Student: The target is a nuclear pore complex subunit from unclassified Bacteroidota, possibly a single domain.

Target sequence: MDVLNLKGTDDTPTIVLNAEEKVFNISGRSLPEDAASFYNPVLTWLDDFATTQSGVAMKFEVKLEYFNTASSKLLLDIFSKLESINSNNGNSVNLEWYYEDDDEDMMEAGEEYSELVELNFTLKQY

Starting antibody Fv, numbered sequentially along each chain: VH: EVQLVESGGDLVKPGGSLKLSCAASRFPIDNRKMSWVRQTPDKRLEWVATIIIFLDLFYYPDSVKGRFTISRDNAKNTLYLQMSSLRSEDTAMYYCARSFHGALHYWGQGTSVTVSS VL: DVVMTQTPLSLPVSLGDQASISCRSSQSLVNARGENLLHWYLQKPGQSPKVLMYKASNRASGVSDRFSGSGSGTDFTLKISRVEAEDLGVYFCSQTRHPPYTFGAGTKLELK

All structures and binding effects here are computed, not measured.

The first variant is heavy-chain Asp56→Glu/Arg98→Tyr with light-chain Asn31→Ala/Glu35→Asp. Is binding preserved?

Tutor: Heavy-chain Asp56 grazes target Thr69 and Lys73, and Arg98 forms salt bridges with target Glu104 and Glu108. Light-chain Asn31 hydrogen-bonds to target Glu115, with light-chain Glu35 nearby. Yes, predicted binding is essentially preserved, and the start remains the running best. Glu56 gains a salt bridge to Lys73, but Tyr98 and Ala31 lose contact, and Asp35 faces another target acid, Glu111. Gains and losses may cancel.

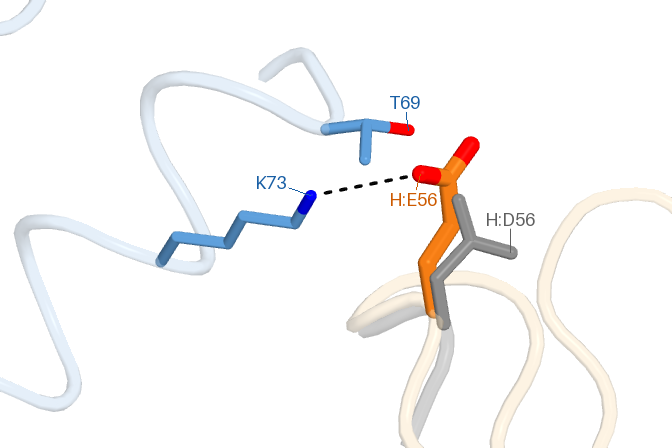
Heavy-chain Asp56→Glu beside target Thr69 and Lys73, with the old side chain gray, the new orange and target residues blue. Each close-up shows one of several predicted models, with close polar atoms joined by dashes; a bond that most other predictions lack is treated as absent in the text.

Student: What would you expect from heavy-chain Arg32→Thr/Phe54→Ile/Phe100→Tyr with light-chain Leu37→Val?

Tutor: Arg32 pairs with target Glu104, Asp105 and Glu108, and Phe54 nestles among target Phe67, Ser72, Ala109, Glu112 and Tyr113. Phe100 touches target Met107 and Glu108, and Leu37 target Glu115. I expect much weaker binding. Thr32 and Val37 disengage, and Ile54 packs against Phe67 alone. The lost salt bridges and packing probably outweigh Tyr100's new hydrogen bond to Glu104.

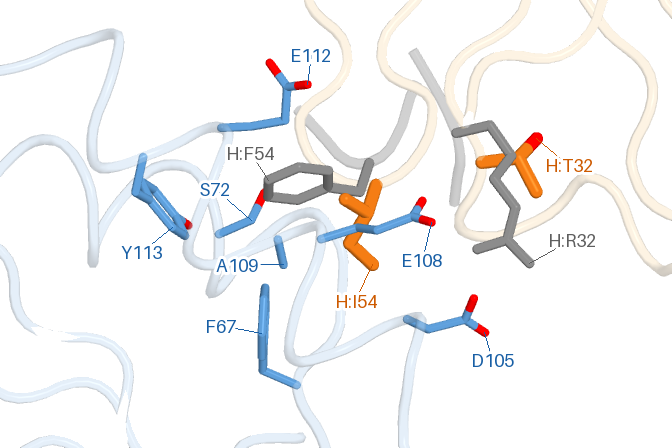
Heavy-chain Phe54→Ile/Arg32→Thr with target Phe67, Ser72, Asp105, Glu108 and Tyr113.

Student: Rate heavy-chain Leu55→Gly with light-chain Arg97→Phe as positive, negative or null for affinity.

Tutor: Leu55 rests against target Ser72 and Tyr113, while Arg97 pairs with target Glu118. The prediction is strongly negative. Those interactions disappear and the antibody shifts. Glycine has no side chain to pack and phenylalanine no charge to pair, so either could be responsible.

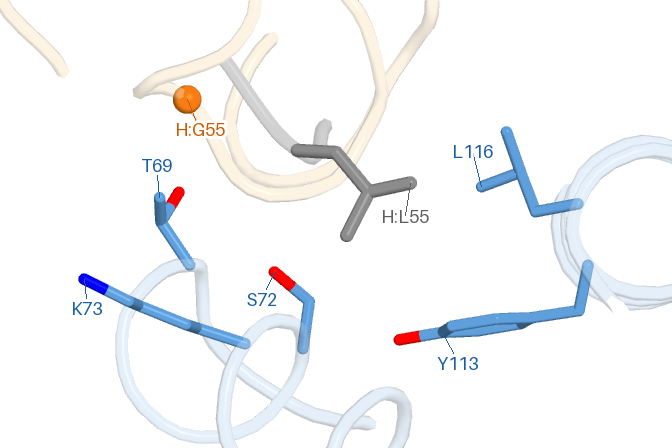
Heavy-chain Leu55→Gly with target Ser72, Lys73, Tyr113 and Leu116.

Student: Is binding preserved with heavy-chain Gly102→Leu and light-chain Arg33→Gln?

Tutor: Gly102 makes no lasting contact, while Arg33 hydrogen-bonds to target Ser114 and touches Phe121. Predicted binding is preserved and improved, making this the running best. Leu102 lies against target Glu111 and Glu115, and Gln33 keeps Phe121 while hydrogen-bonding to the backbone of target Leu119. Both may help: glutamate's carbon stem offers leucine a packing surface, and an amide suits exposed backbone.

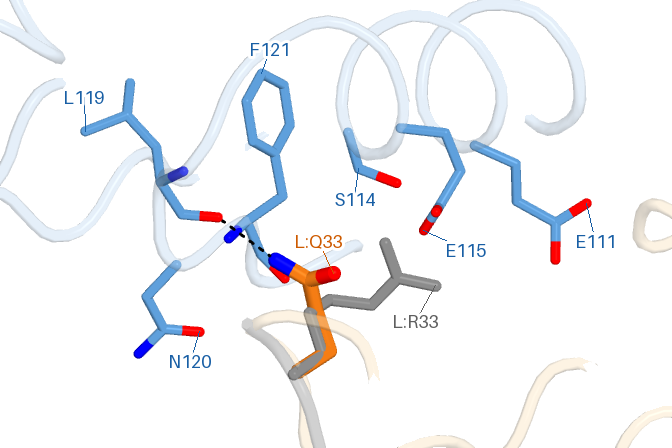
Light-chain Arg33→Gln with target Ser114, Leu119 and Phe121.

Student: What would heavy-chain Asn31→Arg/Phe54→Leu/Leu102→Tyr with light-chain Gln33→Leu do to binding?

Tutor: Heavy-chain Asn31 hydrogen-bonds to target Asp105, and the others hold the contacts already described. The prediction is a large weakening. Arg31 trades Asp105 for the backbone of target Phe67, and Leu54 misses target Ala109, Glu112 and Tyr113. Tyr102 retains its position's packing, while Leu33 packs but loses the hydrogen bond. The smaller footprint at 54 plausibly contributes.

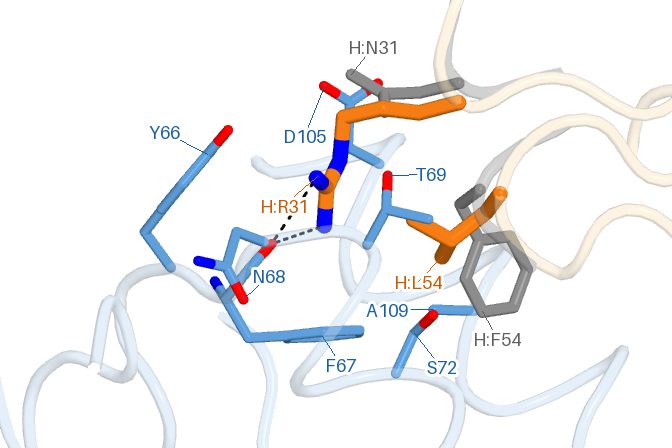
Heavy-chain Phe54→Leu/Asn31→Arg with target Phe67, Ser72, Asp105 and Ala109.

Student: How do you rate heavy-chain Leu55→Phe with light-chain Leu37→Asn for affinity?

Tutor: Leu55 contacts target Ser72 and Tyr113, and Leu37 target Glu115. Strongly negative, by prediction. Asn37 hydrogen-bonds to Glu115, and Phe55 spreads onto target Ala109, Glu112 and Leu116, but heavy-chain Phe54 loses Ala109 and Glu112. The new ring may crowd out its neighbor, so wider contact need not mean better fit.

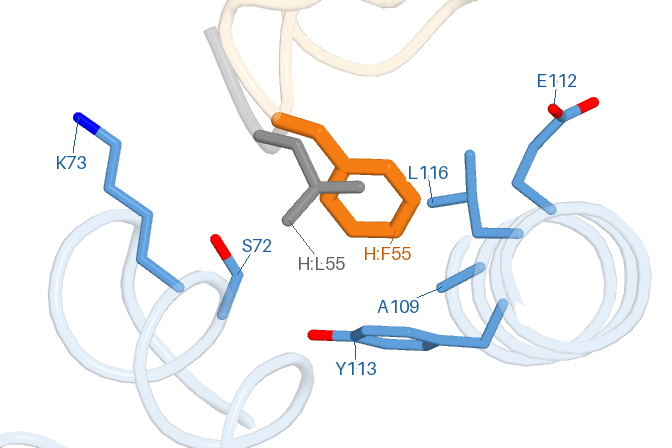
Heavy-chain Leu55→Phe with target Ser72, Ala109, Glu112, Tyr113 and Leu116.

Student: Does binding hold up with heavy-chain Leu55→Gln/Tyr59→Ala?

Tutor: Leu55 sits against target Ser72 and Tyr113, while Tyr59 only brushes target Leu116. No, predicted binding is greatly reduced. Neither replacement holds a contact, and heavy-chain Asn31 lets go of target Asp105. Polar glutamine probably suits this partly hydrophobic patch poorly, though removing the tyrosine may also matter.

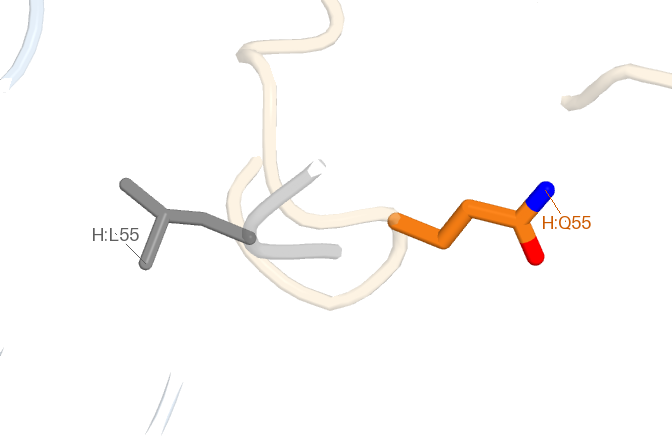
Heavy-chain Leu55→Gln, with the old binder laid onto the new pose and no target residue near enough to draw.

Student: What do you expect of heavy-chain Arg32→His/Asp56→Val/Tyr59→Trp with light-chain Lys55→Asp?

Tutor: Arg32 pairs with the target acids around Asp105, and Lys55 with target Glu111. Asp56 skims target Thr69 and Lys73, and Tyr59 target Leu116. I expect far weaker binding. The antibody cannot be placed reliably, so its new contacts are unknown. Losing positive charge opposite an acidic surface is one possible cause.

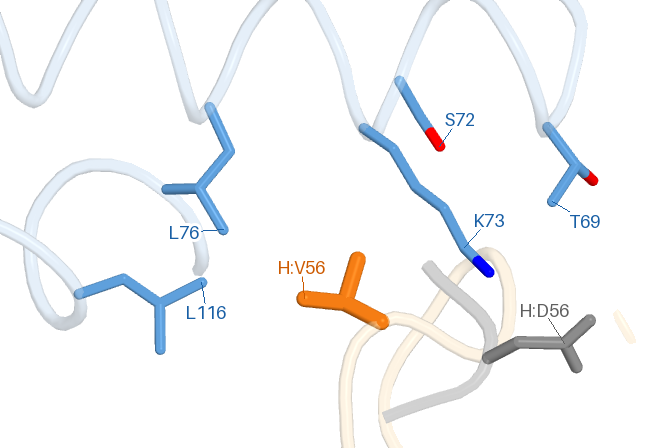
Heavy-chain Asp56→Val, laid onto the earlier design's pose, with target Thr69, Ser72 and Lys73.

Student: Is heavy-chain Ile52→Val/Leu102→Lys positive, negative or null?

Tutor: Ile52 just reaches target Glu112, and Leu102 covers target Glu111 and Glu115. Strongly negative for predicted affinity. Val52 packs against Glu112, and Lys102 retains both glutamates, adding a hydrogen bond to Glu111's backbone but no salt bridge. Light-chain Leu37 loses Glu115. These contacts don't explain so large a drop.

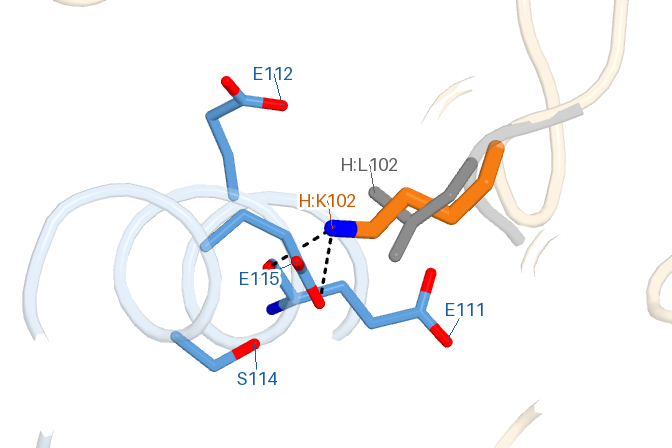
Heavy-chain Leu102→Lys with target Glu111, Glu112, Ser114 and Glu115.

Student: Is binding preserved in the heavy-chain Ile52→Gly/Phe54→Val variant?

Tutor: Ile52 grazes target Glu112, while Phe54 packs broadly and makes a backbone hydrogen bond with target Ser72. No, predicted binding falls sharply. Val54 keeps only target Tyr113, the antibody shifts, and heavy-chain Asn31 loses target Asp105. Valine is probably too small to anchor the loop, and glycine may loosen it.

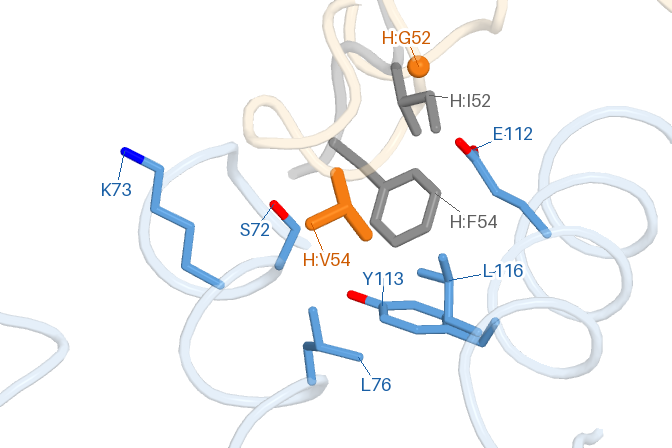
Heavy-chain Phe54→Val/Ile52→Gly, with the old binder laid onto the new pose, beside target Ser72, Glu112 and Tyr113.

Student: What would light-chain Asn31→His/Gln33→Asp do, if anything?

Tutor: Asn31 hydrogen-bonds to target Glu115, and Gln33 engages target Leu119 and Phe121. I expect weaker binding. His31 finds the backbone of target Ser114 and Val117, but Asp33 makes only glancing contact. Aspartate may be too short, and its charge unwelcome on this acidic surface.

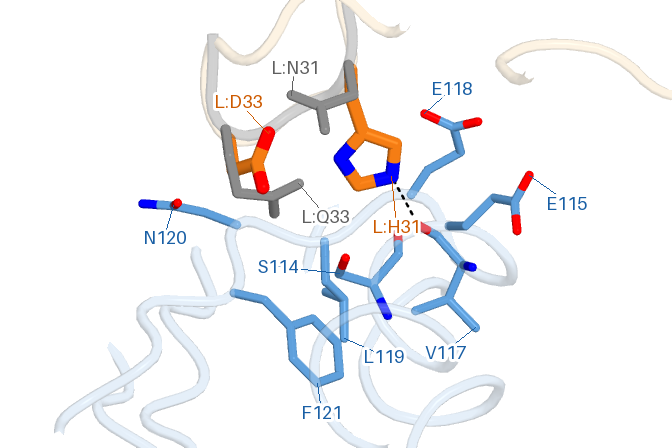
Light-chain Gln33→Asp/Asn31→His with target Ser114, Glu115, Val117, Leu119 and Phe121.

Student: Rate heavy-chain Phe54→Ser/Leu55→Met for affinity.

Tutor: Both original residues touch target Ser72 and Tyr113, with Phe54 also reaching Phe67, Ala109 and Glu112. The computed effect is strongly negative. Ser54 keeps only the backbone hydrogen bond with Ser72, and Met55 lies against target Tyr113 and Leu116. This suggests that the backbone bond cannot stand in for the ring.

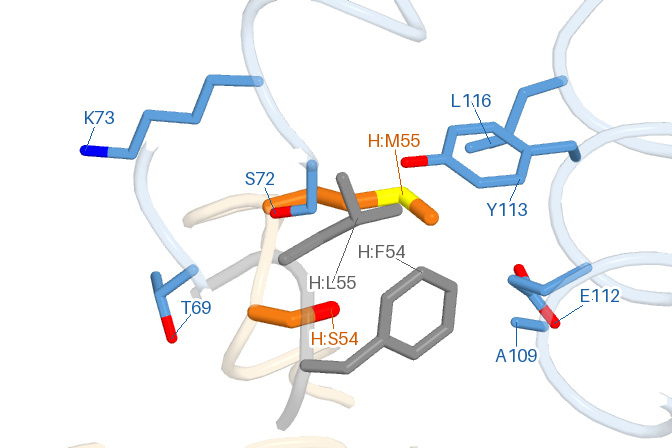
Heavy-chain Phe54→Ser/Leu55→Met with target Ser72, Ala109, Glu112, Tyr113 and Leu116.

Student: Is binding preserved with heavy-chain Asp30→Glu/Phe100→Glu/His105→Gly and light-chain Ala32→Phe?

Tutor: Asp30 and His105 have no stable contacts, Phe100 touches target Glu104, Met107 and Glu108, and Ala32 skims target Glu118, Leu119 and Asn120. Predicted binding is preserved and improved, so these substitutions join the running best. Phe32 now lies against that target loop. Glu30 brushes target Tyr66, Gly105 stays out of contact, and Glu100 gives up packing and sits near the like-charged Glu108. Heavy-chain Phe54 also loses some packing. The new ring may outweigh these costs, but its contribution isn't isolated.

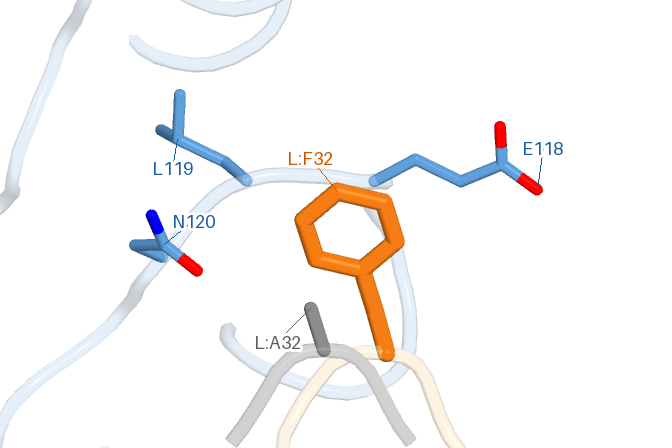
Light-chain Ala32→Phe with target Glu118, Leu119 and Asn120.

Student: What would you expect heavy-chain Pro28→Leu/Leu104→Met to do?

Tutor: Pro28 scarcely meets target Asp105, and Leu104 has no regular partner on the target. I expect stronger binding, and this becomes the running best. Neither new residue holds a target contact, so the contacts don't explain the gain. An effect on loop shape is conceivable.

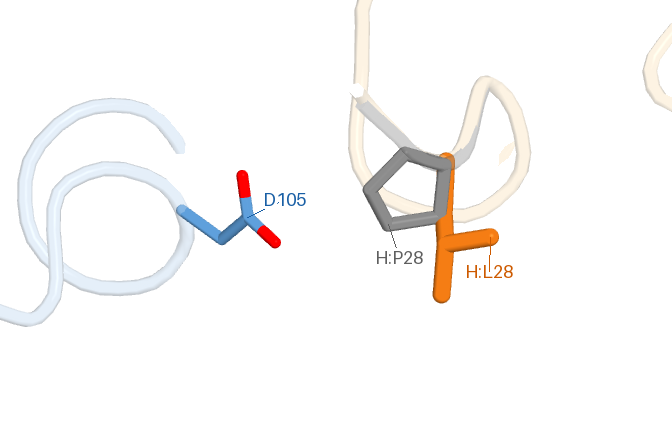
Heavy-chain Pro28→Leu with target Asp105.

Student: How do you rate heavy-chain Ile52→Tyr/Ile53→Ser with light-chain Phe32→Pro/Gln33→Phe?

Tutor: Ile52 now rests on target Leu116, and Ile53 grazes target Thr69. Phe32 covers target Glu118 and Leu119, while Gln33 hydrogen-bonds to the backbone of target Leu119 and Phe121. Strongly negative for predicted affinity. No reliable arrangement of the complex emerges. Proline could distort the light-chain loop, and phenylalanine cannot make glutamine's side-chain hydrogen bonds, but the heavy-chain substitutions could also be responsible.

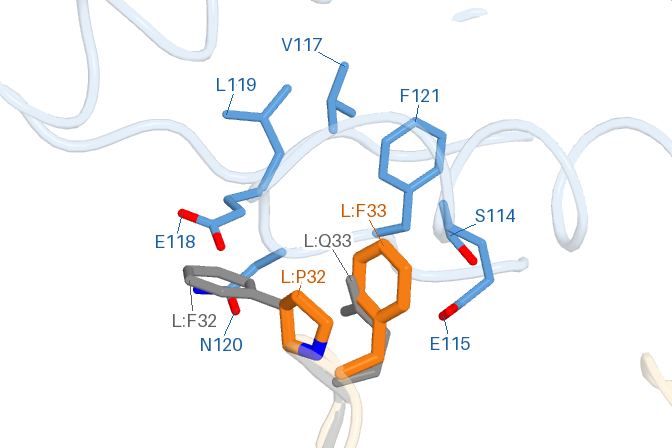
Light-chain Gln33→Phe/Phe32→Pro, laid onto the earlier design's pose, with target Glu118, Leu119, Asn120 and Phe121.

Student: Which design is best overall?

Tutor: The one carrying heavy-chain Pro28→Leu/Asp30→Glu/Phe100→Glu/Gly102→Leu/Leu104→Met/His105→Gly and light-chain Ala32→Phe/Arg33→Gln. It is predicted to be far better than the start, with a confidently modelled interface.

Final sequence: VH: EVQLVESGGDLVKPGGSLKLSCAASRFLIENRKMSWVRQTPDKRLEWVATIIIFLDLFYYPDSVKGRFTISRDNAKNTLYLQMSSLRSEDTAMYYCARSEHLAMGYWGQGTSVTVSS VL: DVVMTQTPLSLPVSLGDQASISCRSSQSLVNFQGENLLHWYLQKPGQSPKVLMYKASNRASGVSDRFSGSGSGTDFTLKISRVEAEDLGVYFCSQTRHPPYTFGAGTKLELK

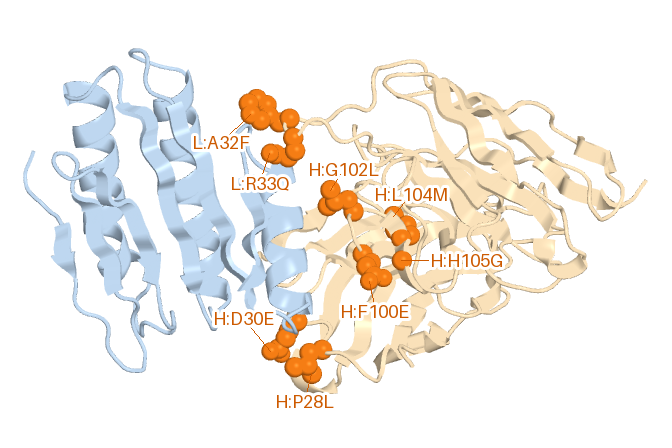
The whole final complex, with the target pale blue, the binder pale orange and side chains that differ from the start as orange spheres.

Student: What does this target want from a binder?

Tutor: Substitutions always come in groups here, so each preference is an inference. The predictions favor an aromatic ring at heavy-chain 54 and leucine at 55, against the target's helical patch around Ser72, Ala109 and Tyr113. Every variant that changes either fares far worse.

Along the target's acidic stretch, they favor keeping heavy-chain Asn31 and Arg32 on Asp105, and light-chain Lys55 on Glu111. Heavy-chain Lys33 and His101 also engage target Glu112 and Glu111, respectively, though neither is varied. Charge matching isn't everything: the best design has leucine at heavy-chain 102, lying across target glutamates, and tolerates heavy-chain Glu100.

At the target loop from Glu118 to Phe121, they favor a ring at light-chain 32 for packing and a neutral amide at 33 for backbone hydrogen bonds.

They argue against shrinking heavy-chain Phe54, making its neighbor Leu55 tiny, polar or bulkier, putting lysine or tyrosine at heavy-chain 102, removing heavy-chain Arg32's charge, and placing acids at light-chain 33 or 55.